The binder covered a largely acidic surface on a stress-response A/B barrel domain-containing protein from Roseivirga, made up of a long loop, a shorter loop, neighbouring strands and the edge of a helix. The binder was a 125-residue nanobody.

Target sequence: MTGCQANVSDNAATVVSVSEEKRLENPFVHTAYFWFKESATTQQIEDFKESAKRLAEIETVKFFHAGEPAPTTREVIENTYDYAVVFHFKDLEAQEFYQKAPLHIQMIEDHSEIWERVMVTDISNN

Starting nanobody: EVQLVESGGGLVEAGGSLRLSCVASGLTSSLRGMAWFRQVPGQEREFVSHIKRHGSNAYYADSVKGRFTISRDNAKNAMYLQMNELKPDDTAVYYCAAMRSRDRLLTNPGVYDFWGQGTQVTVSS

Predicted starting complex, target first:
């Protein structure tokens, strides 16, 4: 029996899948948060988002989710970013492969002009 | 300097609708987000809704979710609040507010740098 569908809400990252592929038990989790310049246009933002989603095609990416901040307001919630992308890799070496991948380099070259700030968090696979 | 001017308030029967507008003028290119607050005399300003300069998501107080819709037109430096299914408890002066700096404390009036003079909304039963 096959079939897998990730359920992803617009404002919260949730992955529900029924898949032949197993999710990593101890992933290296790479998350990037983007703040756009005030001058960024709707088209530039949409083009960036499309390019960022294509990063999931890089062979070492085992899970990908992207979205805008969820509409939540508790004071401890970081909600000032405009877009975030989450990746799972097997380990640091796999993430480093991703860093050098042509798609990743091209995404930066094409779209970094609209970024006011980028913040990255990495969770170790141990 | 940024100036904010609200319009669209008035008297409406319960269950009715109103659309508020807020137009910003001056150095508006620096604004990161705009919000609606409301105030009943003798009470503190209450958060209603917030919209960022970019993005599709909007933020709402629980008391208005599903009834109110905030929107923006960046080309016109305008923000709108569509208020449907109005209740007597929605009666208040509605204020437009704007922030220059990004801040996660969206429901706190203290993080907003610019304020309009307000427009009265009165909902009769």

Numbering runs sequentially along each chain, without an antibody numbering scheme. All structures and outcomes here are computational predictions, untested by experiment.

At the start, the binder's CDR2 lay along the target's long loop, from E68 to Y81, and reached the shorter loop at K37 and E38. In CDR3, R102 rested against target W35 and T80 and formed salt bridges with the strand residues D82 and E116. R32 in CDR1 also paired with E116. Each trial changed the best design so far, called the parent.

## Trial 1: positions 56 and 59

The S56T, Y59F variant was predicted to engage the target more strongly than the starting design did, and became the parent. In CDR2, T56 kept serine's hydrogen bonds to target E68. F59 retained tyrosine's contacts with target P71 and T73 and added T72 and N79, although binder K52 lost its hydrogen bond to the Y81 backbone. Dropping the hydroxyl may have let the ring settle closer to the loop, but the two changes were not tested separately.

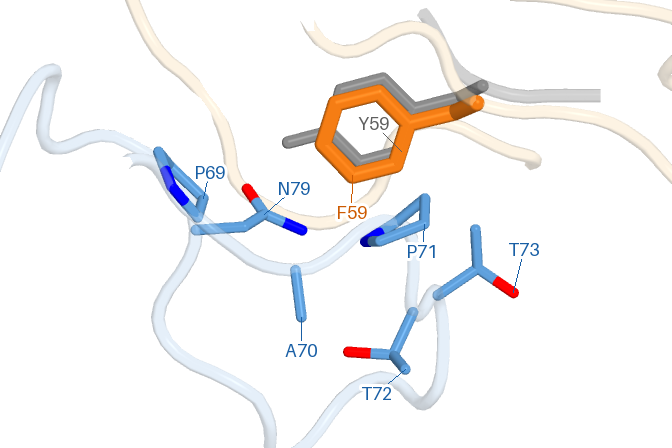
Y59F beside target P71, T72, T73 and N79, with the old side chain gray, the new one orange and target residues blue. In every panel, a dashed line is a polar contact in that particular model; some don't hold up in repeat predictions, and the text doesn't count them.

## Trial 2: positions 30, 52 and 105

For predicted binding, S30N, K52R and L105F together were harmful, and the parent stayed. R52 kept lysine's hydrogen bond to the target N79 backbone and also engaged T80. N30 still only grazed target E38, and F105 lay against E75 as leucine had. Binder L106 lost its contact with N79, but otherwise the contacts offered little explanation.

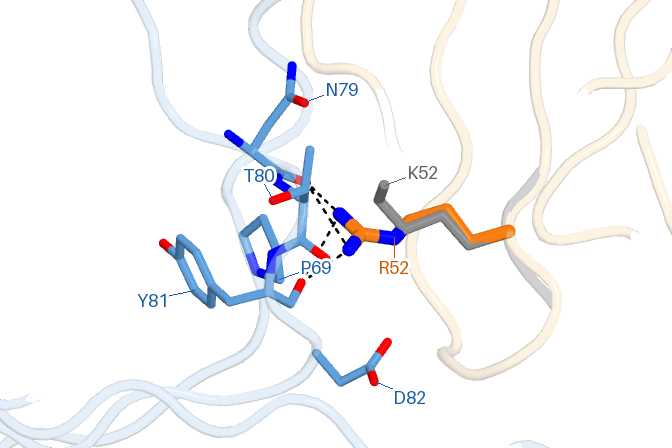
K52R near target N79, T80, Y81 and D82.

## Trial 3: positions 59 and 106

The prediction was that F59Y with L106Y greatly weakened binding, and the pair was dropped. The variant could not be placed reliably on the target. In the parent, F59 and CDR3's L106 both touched target N79, so larger, more polar side chains may have crowded that part of the loop.

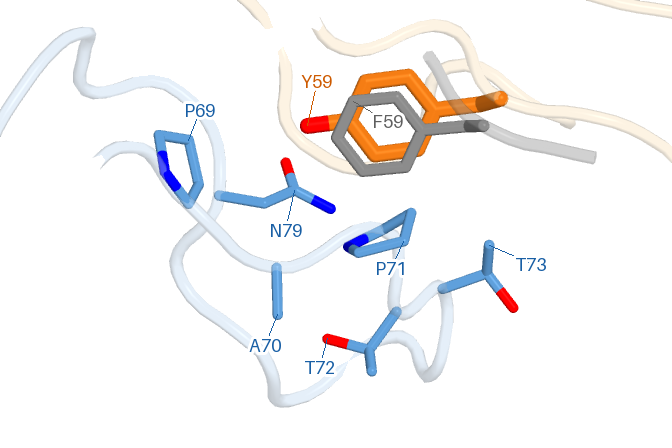
F59Y with target P71, T72, T73 and N79.

## Trial 4: positions 54 and 59

The H54N, F59Y variant engaged the target less strongly than the parent in the model, and was set aside. In CDR2, H54 had hydrogen-bonded to the target K37 backbone and nestled against A40 and I45, whereas the smaller asparagine only brushed I45. Y59 kept P71, T72 and T73 but lost N79. Either loss could have mattered.

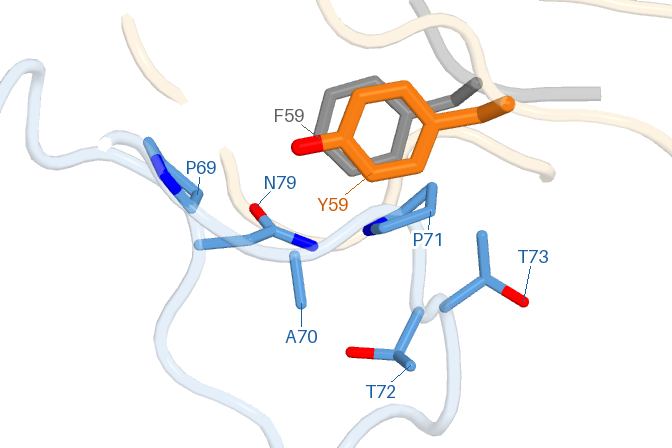
F59Y alongside the target loop from P69 to T73, and N79.

## Trial 5: positions 32 and 59

R32E with F59S was harmful to computed binding and was not kept. Binder R32 had formed salt bridges with target E38 and E116, and glutamate put a negative charge beside both. Serine was too small to cover the loop as F59 had, and merely skimmed P71 and T73. Binder R102 also lost its salt bridge to E116. New contacts from K52 and R53 apparently did not compensate.

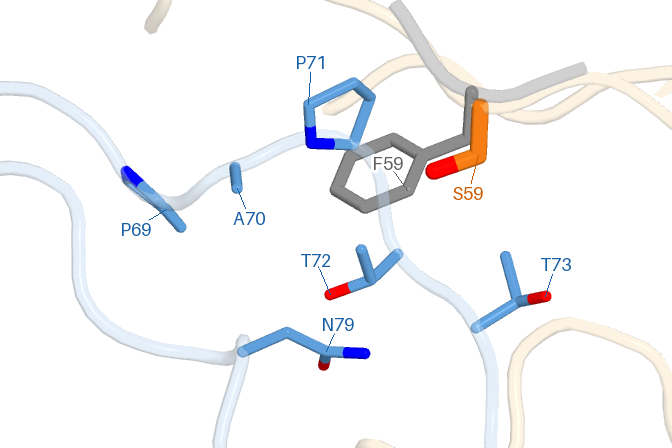
F59S facing target P71, T72, T73 and N79.

## Trial 6: positions 29, 55 and 107

S29A, G55V and T107S were expected to leave binding about unchanged, so the parent remained. A29, like serine, hardly reached target E38. Valine gave CDR2 position 55 a side chain that met target E68, P69 and D82, where glycine had only grazed E68. In CDR3, S107 lost threonine's hold on T73, and L106 slipped off N79. Gains and losses may have cancelled.

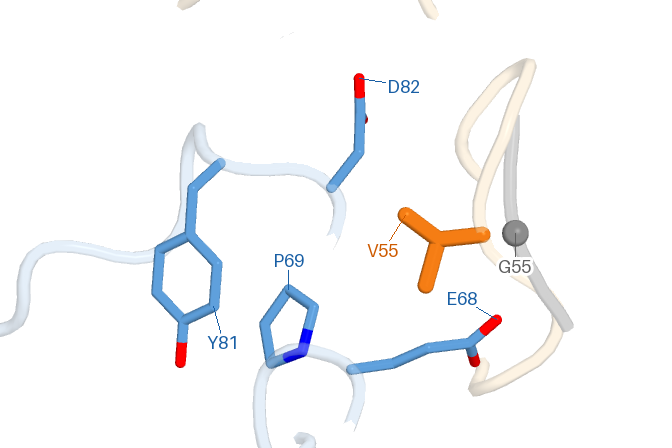
G55V among target E68, P69, Y81 and D82.

## Trial 7: positions 29 and 103

The S29D, D103L variant was predicted to engage the target far less strongly than the parent, and was discarded. No dependable binding arrangement emerged. Both original residues had been peripheral, S29 near target E38 and D103 near N79 and T80. Aspartate might have been repelled by E38, or D103 might have helped shape CDR3, but the contacts did not settle this.

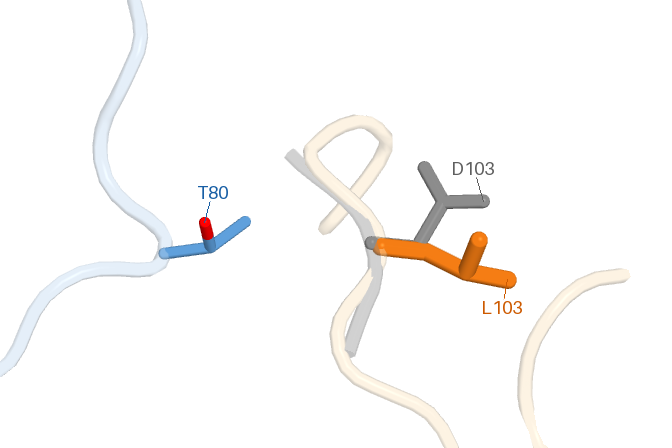
D103L next to target T80.

## Trial 8: positions 59 and 104

For modelled binding, F59Y with R104I was very harmful, and the parent was retained. The variant's position on the target was uncertain. In CDR3, R104 had hydrogen-bonded to the target E75 backbone and, through its own backbone, to N79. Isoleucine has no side-chain donor or positive charge, and its branching could have disturbed the main chain, though F59Y may have contributed too.

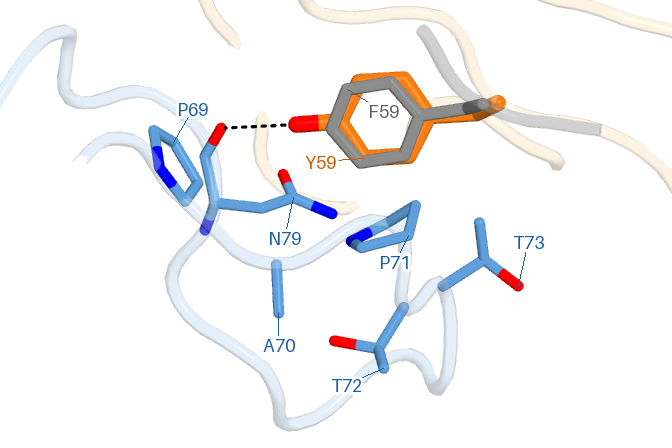
F59Y shown against target P71, T72, T73 and N79.

## Trial 9: positions 54 and 106

The model suggested that H54N with L106I weakened binding, and neither was carried forward. N54 again lost histidine's hydrogen bond to target K37, making only faint contact with F36, I45 and D82. I106 touched T73 in place of leucine's N79. A small polar residue at position 54 seemed a poor match for this partly hydrophobic patch.

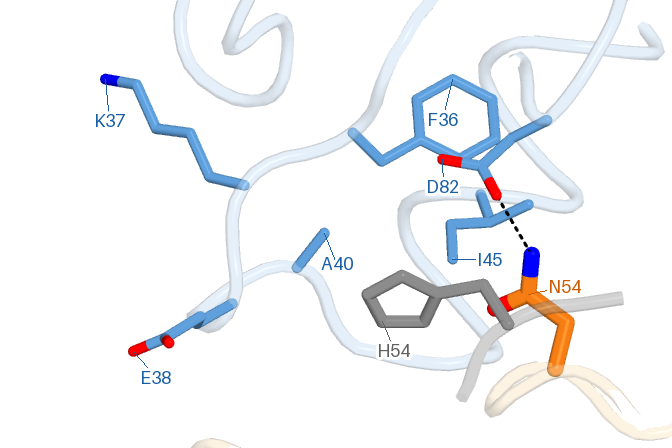
H54N near target F36, K37, A40, I45 and D82.

## Trial 10: positions 29, 55 and 104

The S29N, G55L, R104Y variant engaged the target far less strongly than the parent in the prediction, and was dropped. It had no trustworthy placement. Tyrosine removed arginine's positive charge beside the acidic loop around target E75, while leucine added bulk near E68. S29 had scarcely touched E38. No single change could be blamed.

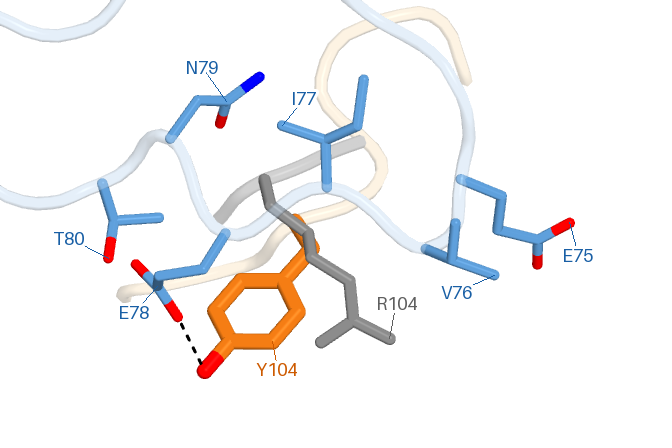
R104Y beside the target loop from E75 to T80.

## Trial 11: positions 29, 30 and 107

S29R, S30N and T107I together were very harmful to predicted binding, and the parent stood. In CDR1, R29 found no lasting partner despite the nearby target E38, which N30 still just brushed. I107 met T73 as threonine had, while L106 lost N79. These modest differences did not explain so large a drop.

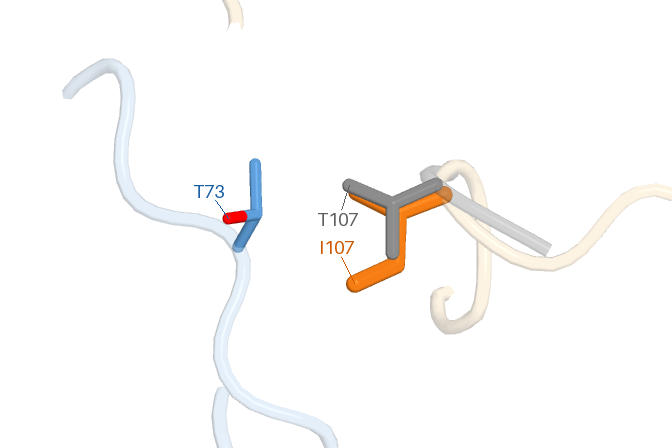
T107I next to target T73.

## Trial 12: positions 104 and 105

R104Y with L105V was expected to weaken binding greatly, and was not adopted. Again the complex could not be modelled with confidence. Both original CDR3 residues had engaged target E75, R104 by a hydrogen bond and L105 by close contact. Every replacement of R104 had ended this way, suggesting that arginine anchored the loop, although it was never changed alone.

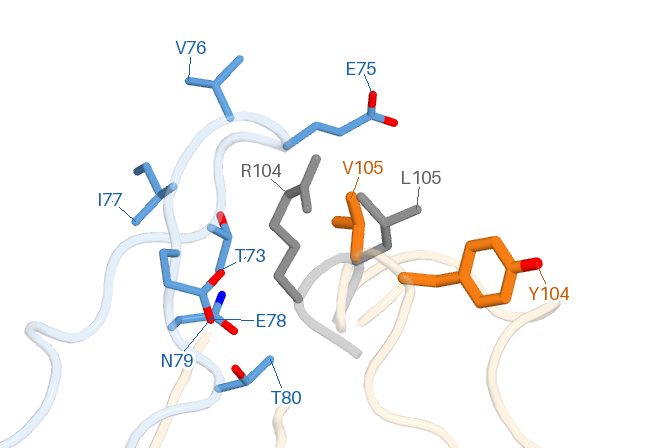
R104Y and L105V laid onto the parent's pose, near target T73, E75 and N79.

## Trial 13: positions 32, 58 and 59

The R32W, A58L, F59V variant was computed to engage the target about as strongly as the parent, which was kept. W32 gave up arginine's salt bridges, L58 remained at the fringe of target P71, and V59 held only P71. Elsewhere, binder R53 gained a salt bridge to E38, while T56 and N57 traded hydrogen bonds for close contact with E68 and P69. These shifts may have compensated, so neither R32 nor F59 appeared indispensable.

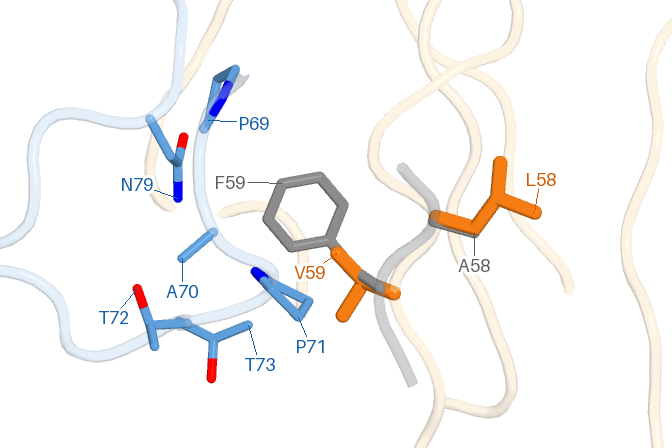
F59V and A58L near target P71, T72, T73 and N79.

## Trial 14: positions 32, 59 and 103

For predicted binding, R32F, F59Y and D103E were harmful in combination, and the parent remained. F32 lost the salt bridges to target E38 and E116, Y59 lost T72 and N79, and E103 stayed peripheral. Binder R104 gained contact with E78 and T80 but lost its backbone hydrogen bond to N79. Since R32W had been tolerated, the looser hold around N79 may have mattered more than the missing charge.

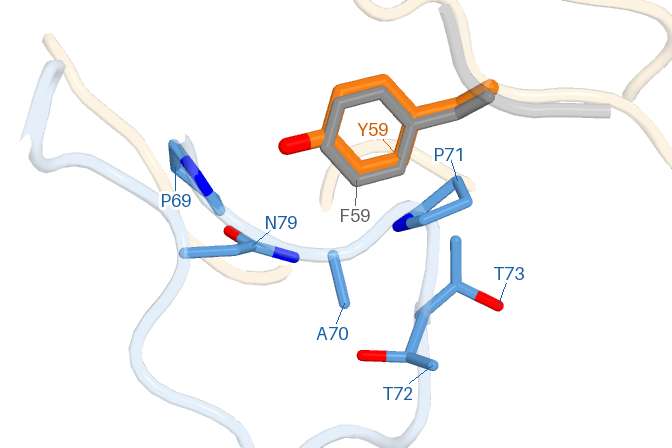
F59Y by target P71, T72, T73 and N79.

## Trial 15: positions 54, 57 and 105

The prediction was that H54I, N57V and L105K strengthened binding, and all were carried forward. I54 exchanged histidine's contacts with target K37, A40 and I45 for a fit against F36 and D82. V57 replaced asparagine's hydrogen bonds with close contact along E68, P69 and P71. Such branched, nonpolar side chains plausibly suited the phenylalanine and proline rings. K105 lay against E75 as leucine had, adding a complementary charge but no salt bridge. Binder K52 gained hydrogen bonds to the T80 and Y81 backbones and a salt bridge with D82. The individual contributions remained unresolved.

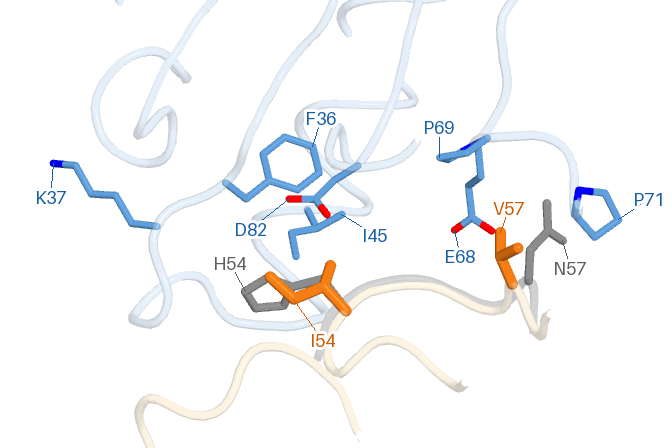
H54I and N57V with target F36, E68, P69, P71 and D82.

## What this target wants

The best design carried H54I, S56T, N57V, Y59F and L105K. It was predicted to bind far better than the start, with moderate confidence in its modelled interface.

Final nanobody: EVQLVESGGGLVEAGGSLRLSCVASGLTSSLRGMAWFRQVPGQEREFVSHIKRIGTVAFYADSVKGRFTISRDNAKNAMYLQMNELKPDDTAVYYCAAMRSRDRKLTNPGVYDFWGQGTQVTVSS

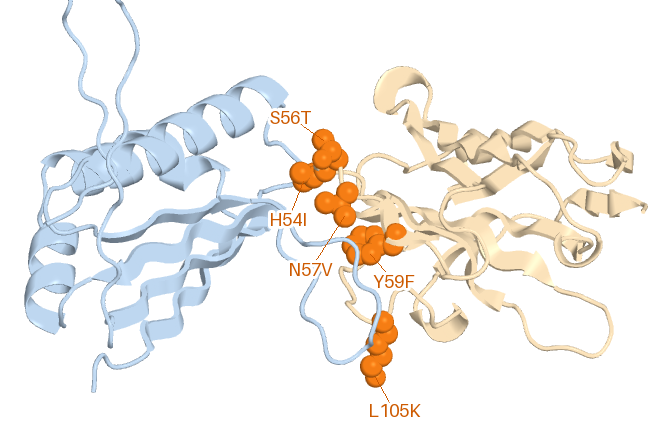
The whole final complex, with the target pale blue, the binder pale orange and the side chains that differ from the start as orange spheres.

The predictions favored positive side chains that could pair with the target's acids and exposed backbone: K52 at N79 through D82, R104 at E75, and R102, never varied, at D82 and E116. R32 also paired with E116 but was replaceable in one combination.

In CDR2, they favored branched nonpolar residues at 54 and 57, threonine at 56 to hydrogen-bond with E68, and phenylalanine at 59 against P71 through T73. Binder K105, L106 and T107 completed the cover of the long loop.

They disfavored replacing R104, asparagine at 54, tyrosine at 59, and negative charge near target E38 and E116. Because changes always came in groups, each of these preferences remained an inference.